Q: How does a nanobody grip a surface that mixes acidic side chains, hydrophobic patches and exposed backbone? That is the problem posed by this LytTR family DNA-binding domain-containing protein from Cyclobacteriaceae.

Target: MPVSKIYLLESVGNYVRVFYENQQPLLHKSLTYLEQKLPEDLFFRANRQYMFNLDFISQIEPYFNSTLLIVMKSGHKIDLSQRQSAKFREITGV

Starting binder: QVQLQESGGGLVQAGGSLRLSCAASGSTGIIYKMGWYRQAPGKQREFVAISFISNTLYAGSVKGRFTISRDNAKNTVYLQMNSLEPEDTAVYYCNVRHRRVLYWGQGTQVTVSA

Modelled complex:
Amino acid sequence: MPVSKIYLLESVGNYVRVFYENQQPLLHKSLTYLEQKLPEDLFFRANRQYMFNLDFISQIEPYFNSTLLIVMKSGHKIDLSQRQSAKFREITGV
Amino acid sequence: QVQLQESGGGLVQAGGSLRLSCAASGSTGIIYKMGWYRQAPGKQREFVAISFISNTLYAGSVKGRFTISRDNAKNTVYLQMNSLEPEDTAVYYCNVRHRRVLYWGQGTQVTVSA
């Protein structure tokens, strides 16, 4: 499974749902584990629930208190906290 | 160390076009993220366009008028600016992220007269 084609990773109990093309296989790992293994120039840890591929963002919307909403090409919408929004801006320059 | 050189700025009348270039030198490997930003006098820097490997993003204010593109063989990112408006007047900066470091260019002035 090419890492560049994975667009979203979702924590589901003791598994991570891997969004890859039209499939969503389950991996018996944590997002914290995968964060250490995946390219950090390509993936961003949004919160405890989600990690997403920067190459599959559709839109970045500013919100209150300098927070950001990330809209994925899949339609998923991911709210970033103030801290994660600041980190996202540091990484991307937005 | 990555070094950036912007070019292509200048003075243009409203409705005109400009093409900005930003060449990155000193990099090894793939540059995953290259982008354009602008800062008008007395305003905060704002995002204009970002190029990832296969994806591009635009600020709402420029969508449909500006096009970002890249030439990976030359490690160069471009910004084609069409239908320019006086509100587009700003210093335009490019940046790249390479090996966890965000590098900024020195900027190029774009002035759009009414």
């Amino acid at each position: 499974m090419p890492v560049s084609k994975i667009y979203l990773l979702e924590s589901v109990g003791n598994y991570v749902r891997v969004f890859y093309e039209n499939q969503q296989p389950l991996l018996h790992k944590s997002l914290t584990y995968l964060e250490q293994k995946l390219p950090e120039d390509l993936f961003f840890r949004a919160n405890r629930q989600y990690m997403f591929n920067l190459d599959f963002i559709s839109q970045i919307e500013p919100y209150f208190n300098s927070t950001l909403l990330i809209v994925m090409k899949s339609g998923h919408k991911i709210d970033l906290s103030q801290r994660q929004s600041a980190k996202f801006r540091e990484i991307t320059g937005v | 160390q990555v070094q950036l050189q912007e070019s292509g700025g200048g003075l243009v009348q409203a409705g005109g076009s400009l093409r900005l270039s930003c060449a990155a030198s000193g990099s090894t490997g793939i540059i995953y993220k290259m982008g354009w930003y602008r800062q008008a006098p007395g305003k905060q820097r704002e995002f204009v366009a970002i190029s990832f490997i296969s994806n591009t993003l635009y600020a709402g204010s420029v969508k449909g008028r500006f096009t970002i593109s890249r030439d990976n063989a030359k490690n160069t990112v471009y910004l084609q600016m069409n239908s320019l408006e006086p509100e587009d007047t700003a210093v335009y900066y490019c940046n790249v992220r390479h090996r966890r470091v965000l590098y900024w260019g020195q900027g190029t002035q774009v002035t759009v007269s009414a």

A: It has to match charge, shape and hydrogen bonding together. All structures and outcomes here are computed, not measured. Numbering runs sequentially along each chain, not by an antibody scheme, and substitutions are always in the binder.

Q: The starting binder is the first working design. Its F52, in CDR2, rests on target L54, while H98 in CDR3 has no steady contact. What would you expect F52I/H98L to do to binding?

A: Probably nothing, so neither is kept. I52 touches target L54 and D55, L98 grazes D41, and binder Y32 and I53 reach target P39 and L42. These added contacts bring no clear predicted benefit.

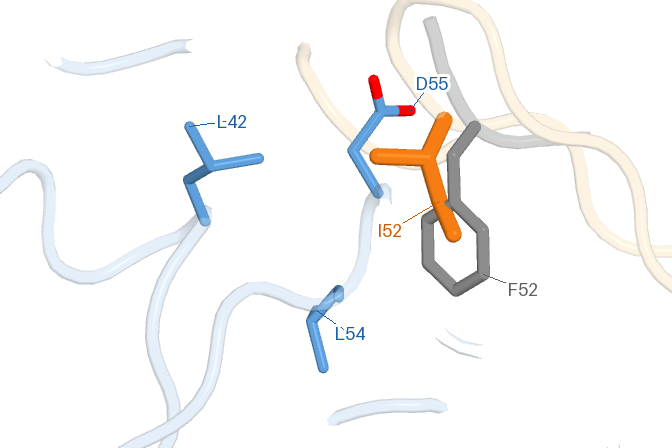
F52I beside target L42, L54 and D55, with the old side chain gray, the new one orange and target residues blue. These views use one predicted model apiece and draw its polar contacts as dashes; only those that persist from model to model count as bonds in the text.

Q: In CDR3, R97 forms a salt bridge with target D41 and touches I91, while L102 skims E90, I91 and G93. Does R97E/L102F strengthen predicted binding?

A: No, it comes out far weaker, with no reliable docking. A glutamate near target D41 may be repelled, though the two effects cannot be separated.

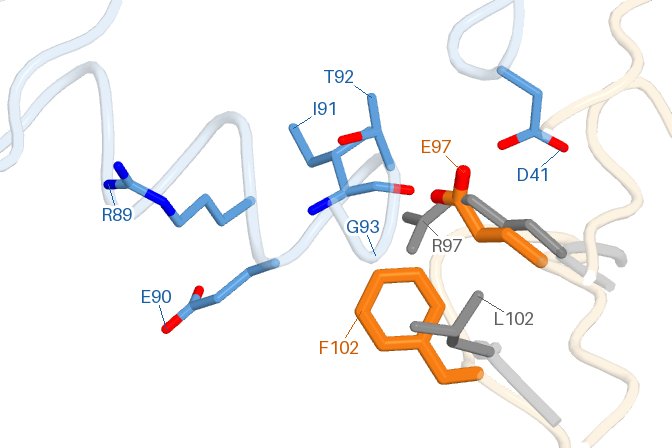
R97E/L102F with target D41, E90, I91 and G93.

Q: S54 in CDR2 hydrogen-bonds to target D55 through backbone and side chain, and R99 in CDR3 has no lasting partner. Is predicted binding gained or reduced with S54T/R99N?

A: Neither; it is about unchanged, and the working design stays. Threonine retains a hydroxyl and both bonds, while N99 only brushes target D41.

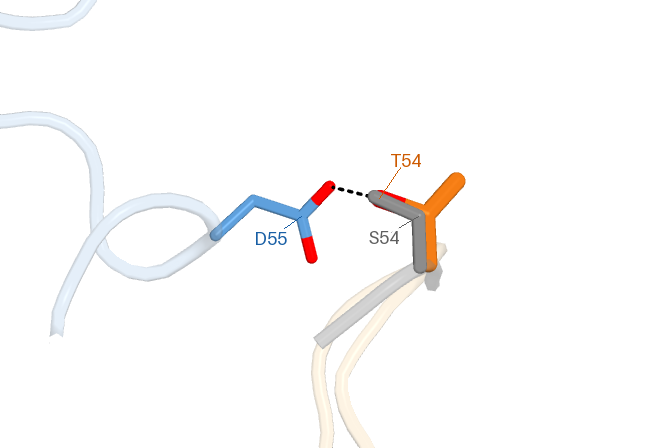
S54T beside target D55.

Q: N55 in CDR2 hydrogen-bonds to target K73 and the backbone of D55 and I57. R100 in CDR3 pairs with target E40. Predict the consequence of N55D/R100Y for engagement.

A: Probably much weaker engagement, and no dependable pose emerges. Aspartate lacks the amide's hydrogen donor and tyrosine lacks arginine's charge, so either could be responsible.

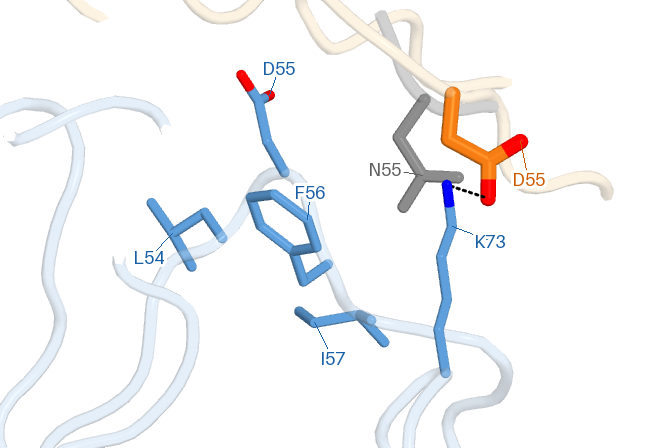
N55D with target D55, I57 and K73.

Q: Binder S54 bonds to target D55, and R97 contacts target D41 and I91. Is the S54T/R97G variant predicted to bind more tightly than the working design?

A: Yes, more tightly, and it becomes the working design. G97 makes no steady contact, but the backbones of binder R99 and R100 now bond to target D41, and L102 settles against I91. Since S54T looked neutral earlier, removing the arginine plausibly lets CDR3 sit better.

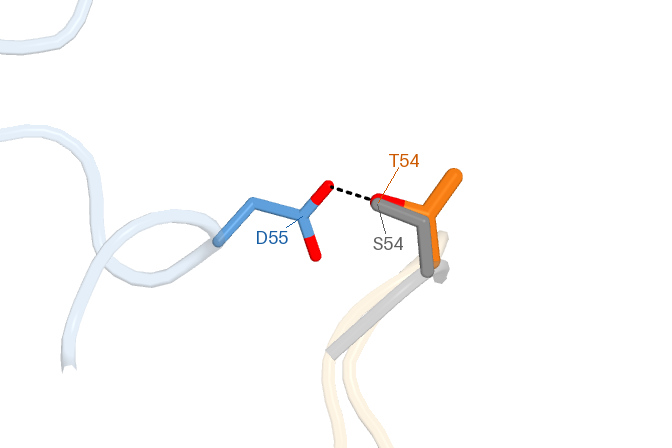
S54T next to target D55.

Q: Binder F52 now lies against target L54 and D55, and L102 against E90, I91 and T92. Does F52Y/L102W reduce predicted affinity?

A: Yes, it seems to fall sharply, with no credible complex. Both side chains grow, so crowding is possible, particularly by tryptophan against the target helix.

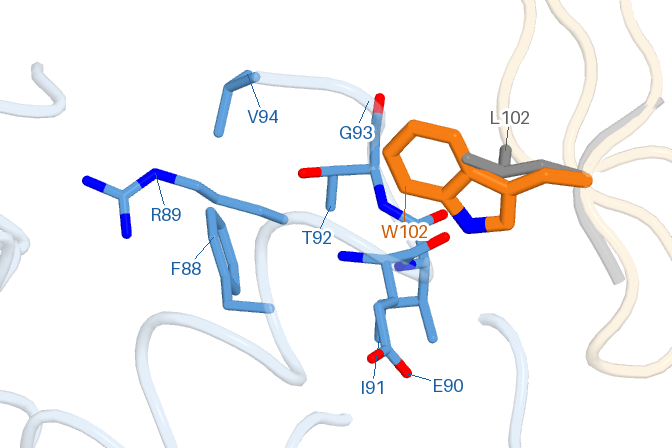
L102W, overlaid on the earlier design's pose, with target E90, I91 and T92.

Q: Y32 in CDR1 touches target D41 and L42, and F52 touches L54 and D55. What should Y32H/F52Y do to binding?

A: Probably weaken it. Both new rings keep the same partners, so the contacts do not explain the loss. Y52 can dock here, which casts more suspicion on W102 in the previous trial.

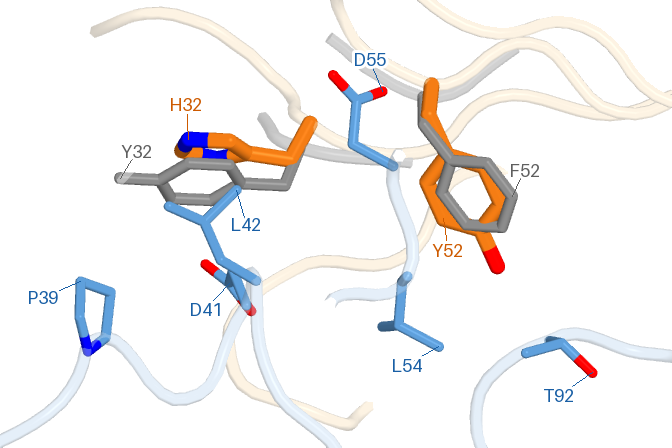
Y32H/F52Y with target D41, L42, L54 and D55.

Q: Y32 covers target D41 and L42, while the backbone of I53 in CDR2 bonds to target D55. Does Y32D/I53G strengthen predicted binding?

A: No, it gets weaker. D32 puts a negative charge near target D41, G53 hardly reaches D55, and binder N55 loses a backbone bond there. Repulsion and a looser CDR2 may both contribute.

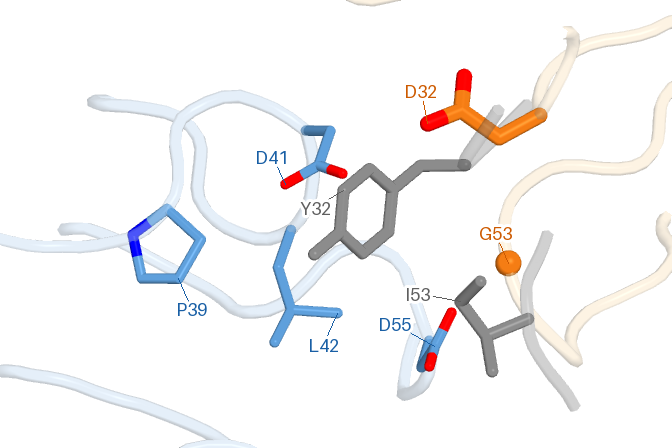
Y32D/I53G with target D41, L42 and D55.

Q: Binder N55 bonds to target D55, I57 and K73, and the backbone of R99 to D41. Is predicted binding gained or reduced with N55E/R99T?

A: Greatly reduced, with no convincing pose. Position 99 accepted asparagine earlier, so the likelier cause is glutamate, which cannot donate hydrogen bonds to the target backbone.

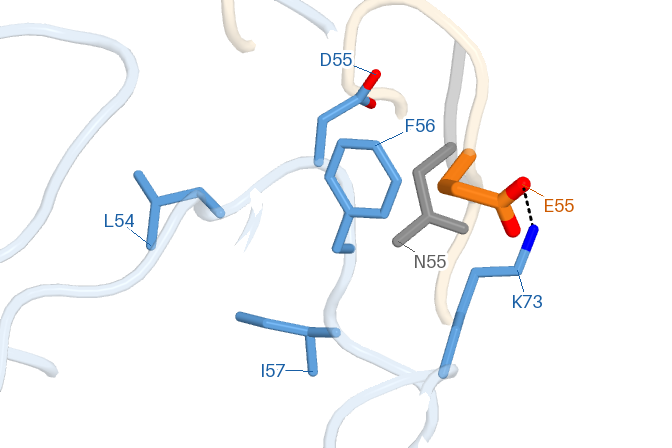
N55E with target D55, I57 and K73.

Q: N55 has that same network, and R100 holds target E40 by a salt bridge and D41 through its backbone. Predict how N55F/R100K affects engagement.

A: Probably far weaker engagement. F55 lies against target D55, I57 and S58 but makes none of the side-chain hydrogen bonds. K100 touches E40 without the salt bridge. Packing apparently cannot replace these polar contacts.

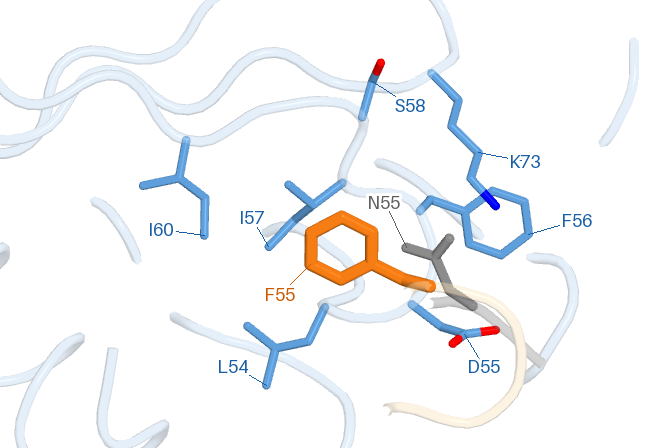
N55F with target D55, I57, S58 and K73.

Q: With N55 bonded to target backbone and K73, and L102 against target E90 to T92, is N55Y/L102Q predicted to bind more tightly?

A: No, far less tightly, and no trustworthy pose appears. Tyrosine probably cannot reproduce the compact amide's bonds, while glutamine removes a hydrophobic contact.

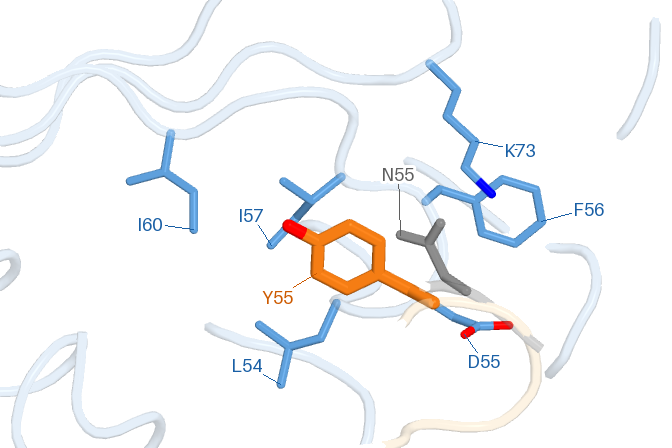
N55Y with target D55, I57 and K73.

Q: Binder F52 contacts target L54 and D55, while G97 has no steady partner. Does F52I/G97T reduce predicted affinity?

A: No, affinity seems to increase, and both join the working design. T97 touches target I91 and hydrogen-bonds to its backbone. I52 keeps the same partners, while binder Y32 reaches target P39 and I53 reaches L42. Those two contacts also appeared with F52I/H98L without benefit, so T97 may matter more.

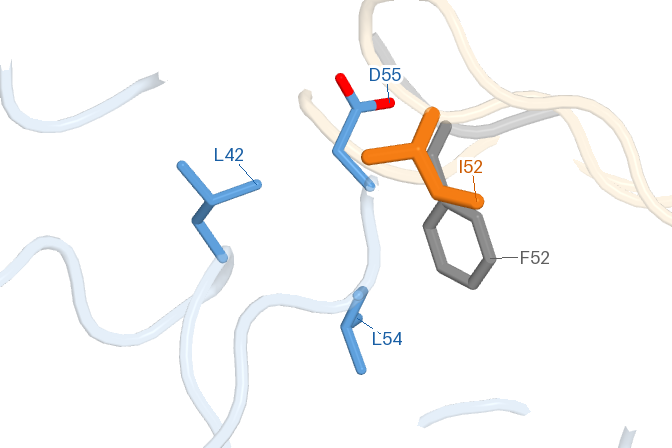
F52I with target L42, L54 and D55.

Q: Y32 now spans target P39, D41 and L42, and N95 at the base of CDR3 skims T92 and G93. What would you expect from Y32F/N95Y?

A: Probably weaker binding. F32 retains only target D41. Y95 bonds to the backbone of T92, but binder K33 and framework Y37 lose their bonds there, K33 turning to D41. The new ring may displace existing contacts.

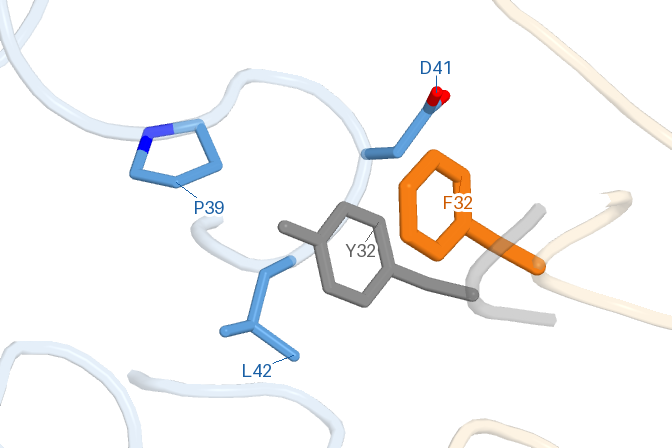
Y32F with target P39, D41 and L42.

Q: Binder I52 touches target L54 and D55, and I53 rests on L42 and D55. Does I52F/I53L strengthen predicted binding?

A: No, it gets weaker. F52 keeps its partners, but L53 retains only the backbone bond to target D55, and binder N55 loses a bond to the backbone of target L54. Isoleucine's branching may fit this loop better.

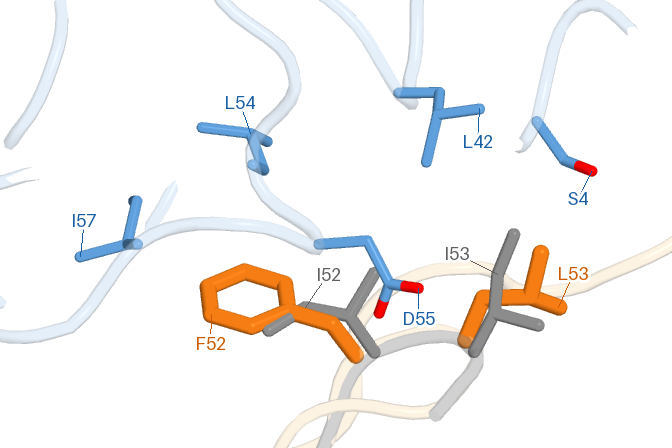
I52F/I53L with target L42, L54 and D55.

Q: I53 sits on target L42 and D55, while N55 bonds to K73 and the backbone of L54, D55 and I57. Is predicted binding gained or reduced with I53Y/N55E?

A: Heavily reduced, with no reliable docking. Glutamate again removes the amide donor, and tyrosine may crowd the loop.

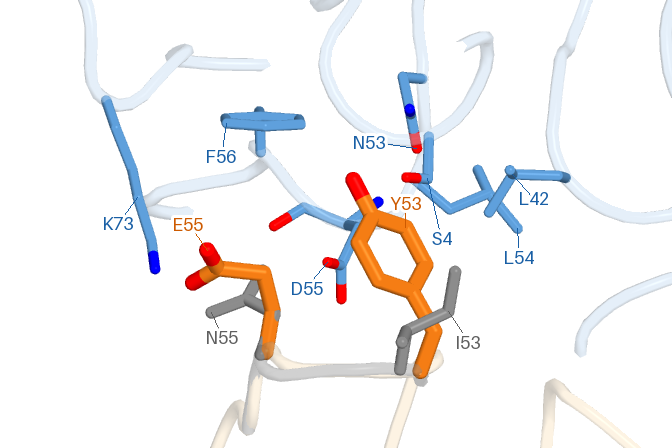
I53Y/N55E, overlaid on the earlier design's pose, with target L42, L54, D55 and K73.

Q: K33 in CDR1 bonds to the backbone of target T92, which L102 also touches. Predict the consequence of K33Q/L102F for engagement.

A: Probably stronger engagement, and this becomes the working design. Q33 bonds to the backbone of target D41 and touches L54, while F102 lies on G93. Binder Y37 loses its contacts with T92 and G93. Glycine may offer the ring a flat surface, but neither substitution can take sole credit.

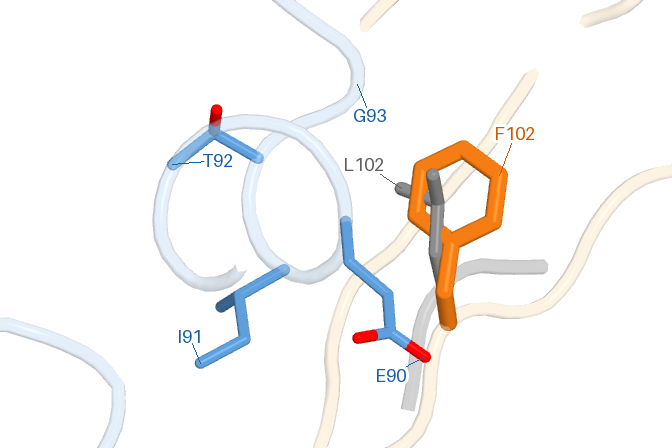
L102F with target I91, T92 and G93.

Q: Binder N55 keeps its bonds to target backbone and K73, and F102 covers G93. Is N55T/F102E predicted to bind more tightly?

A: No, much less tightly, without a dependable pose. Threonine may be too short to span asparagine's partners, and glutamate brings negative charge near target E90.

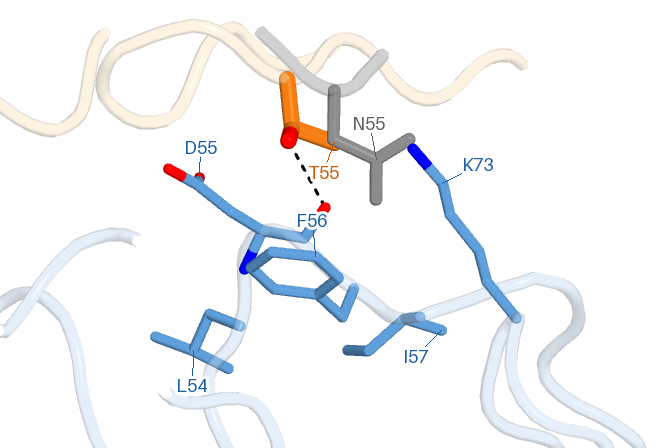
N55T with target L54, D55, I57 and K73.

Q: Y32 rests on target P39, D41 and L42, and R100 pairs with E40. Does Y32F/R100G reduce predicted affinity?

A: Yes, it seems to drop steeply. G100 makes backbone bonds to target E40 and D41 but no salt bridge. F32 loses L42, and binder Q33 loses both its contacts. The missing charge pair is a plausible contributor.

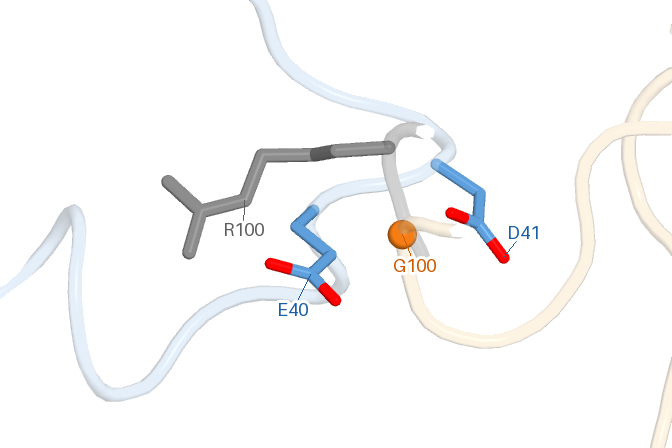
R100G with target E40 and D41.

Q: L57 in CDR2 touches target I57, and F102 touches G93. What would you expect L57F/F102L to do to binding?

A: Probably weaken it greatly. F57 still meets target I57, but L102 only skims the region around G93, and binder R100 loses its salt bridge to E40. Leucine served at 102 in earlier working designs, so the larger ring at 57 may be shifting the binder.

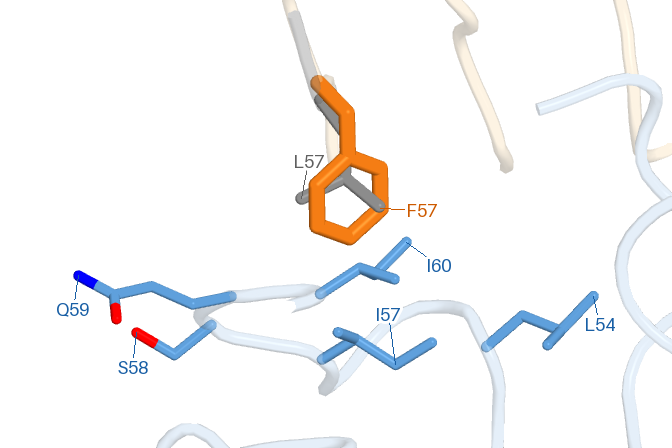
L57F with target L54, I57 and S58.

Q: Which design is best overall?

A: The working design carrying K33Q/F52I/S54T/R97T/L102F. It is predicted to bind far better than the start, with a confidently modelled interface.

Final binder: QVQLQESGGGLVQAGGSLRLSCAASGSTGIIYQMGWYRQAPGKQREFVAISIITNTLYAGSVKGRFTISRDNAKNTVYLQMNSLEPEDTAVYYCNVTHRRVFYWGQGTQVTVSA

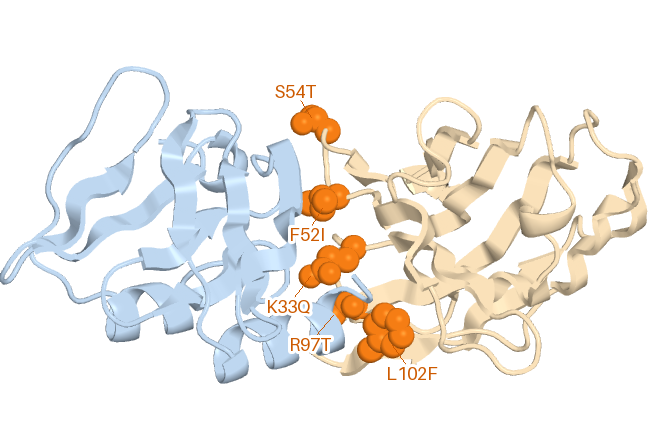
The final complex, target pale blue and binder pale orange, with side chains that differ from the start as orange spheres.

Q: What does this target want from a binder?

A: The predictions favor a CDR2 that hydrogen-bonds around target D55. Binder N55 appears central, its small amide linking target backbone and K73. Every variant replacing it fares far worse, though each carries a second substitution. Beside it, the models favor a small hydroxyl at 54, isoleucines at 52 and 53 against target L54 and L42, and leucine at 57.

At target P39 to L42, they favor tyrosine at 32, glutamine at 33, arginine at 100 to pair with E40, and CDR3 backbone bonds to D41. Toward the target's C-terminus, they favor threonine at 97 against I91 and phenylalanine at 102 over G93, with framework F47 on V94.

They disfavor acidic residues facing this acidic surface, and variants with bulky rings at 53, 55, 57 or 95 or tryptophan at 102. Not every salt bridge is worth keeping: the one from R100 appears valuable, while predicted binding improves in a design that gives up the one from R97.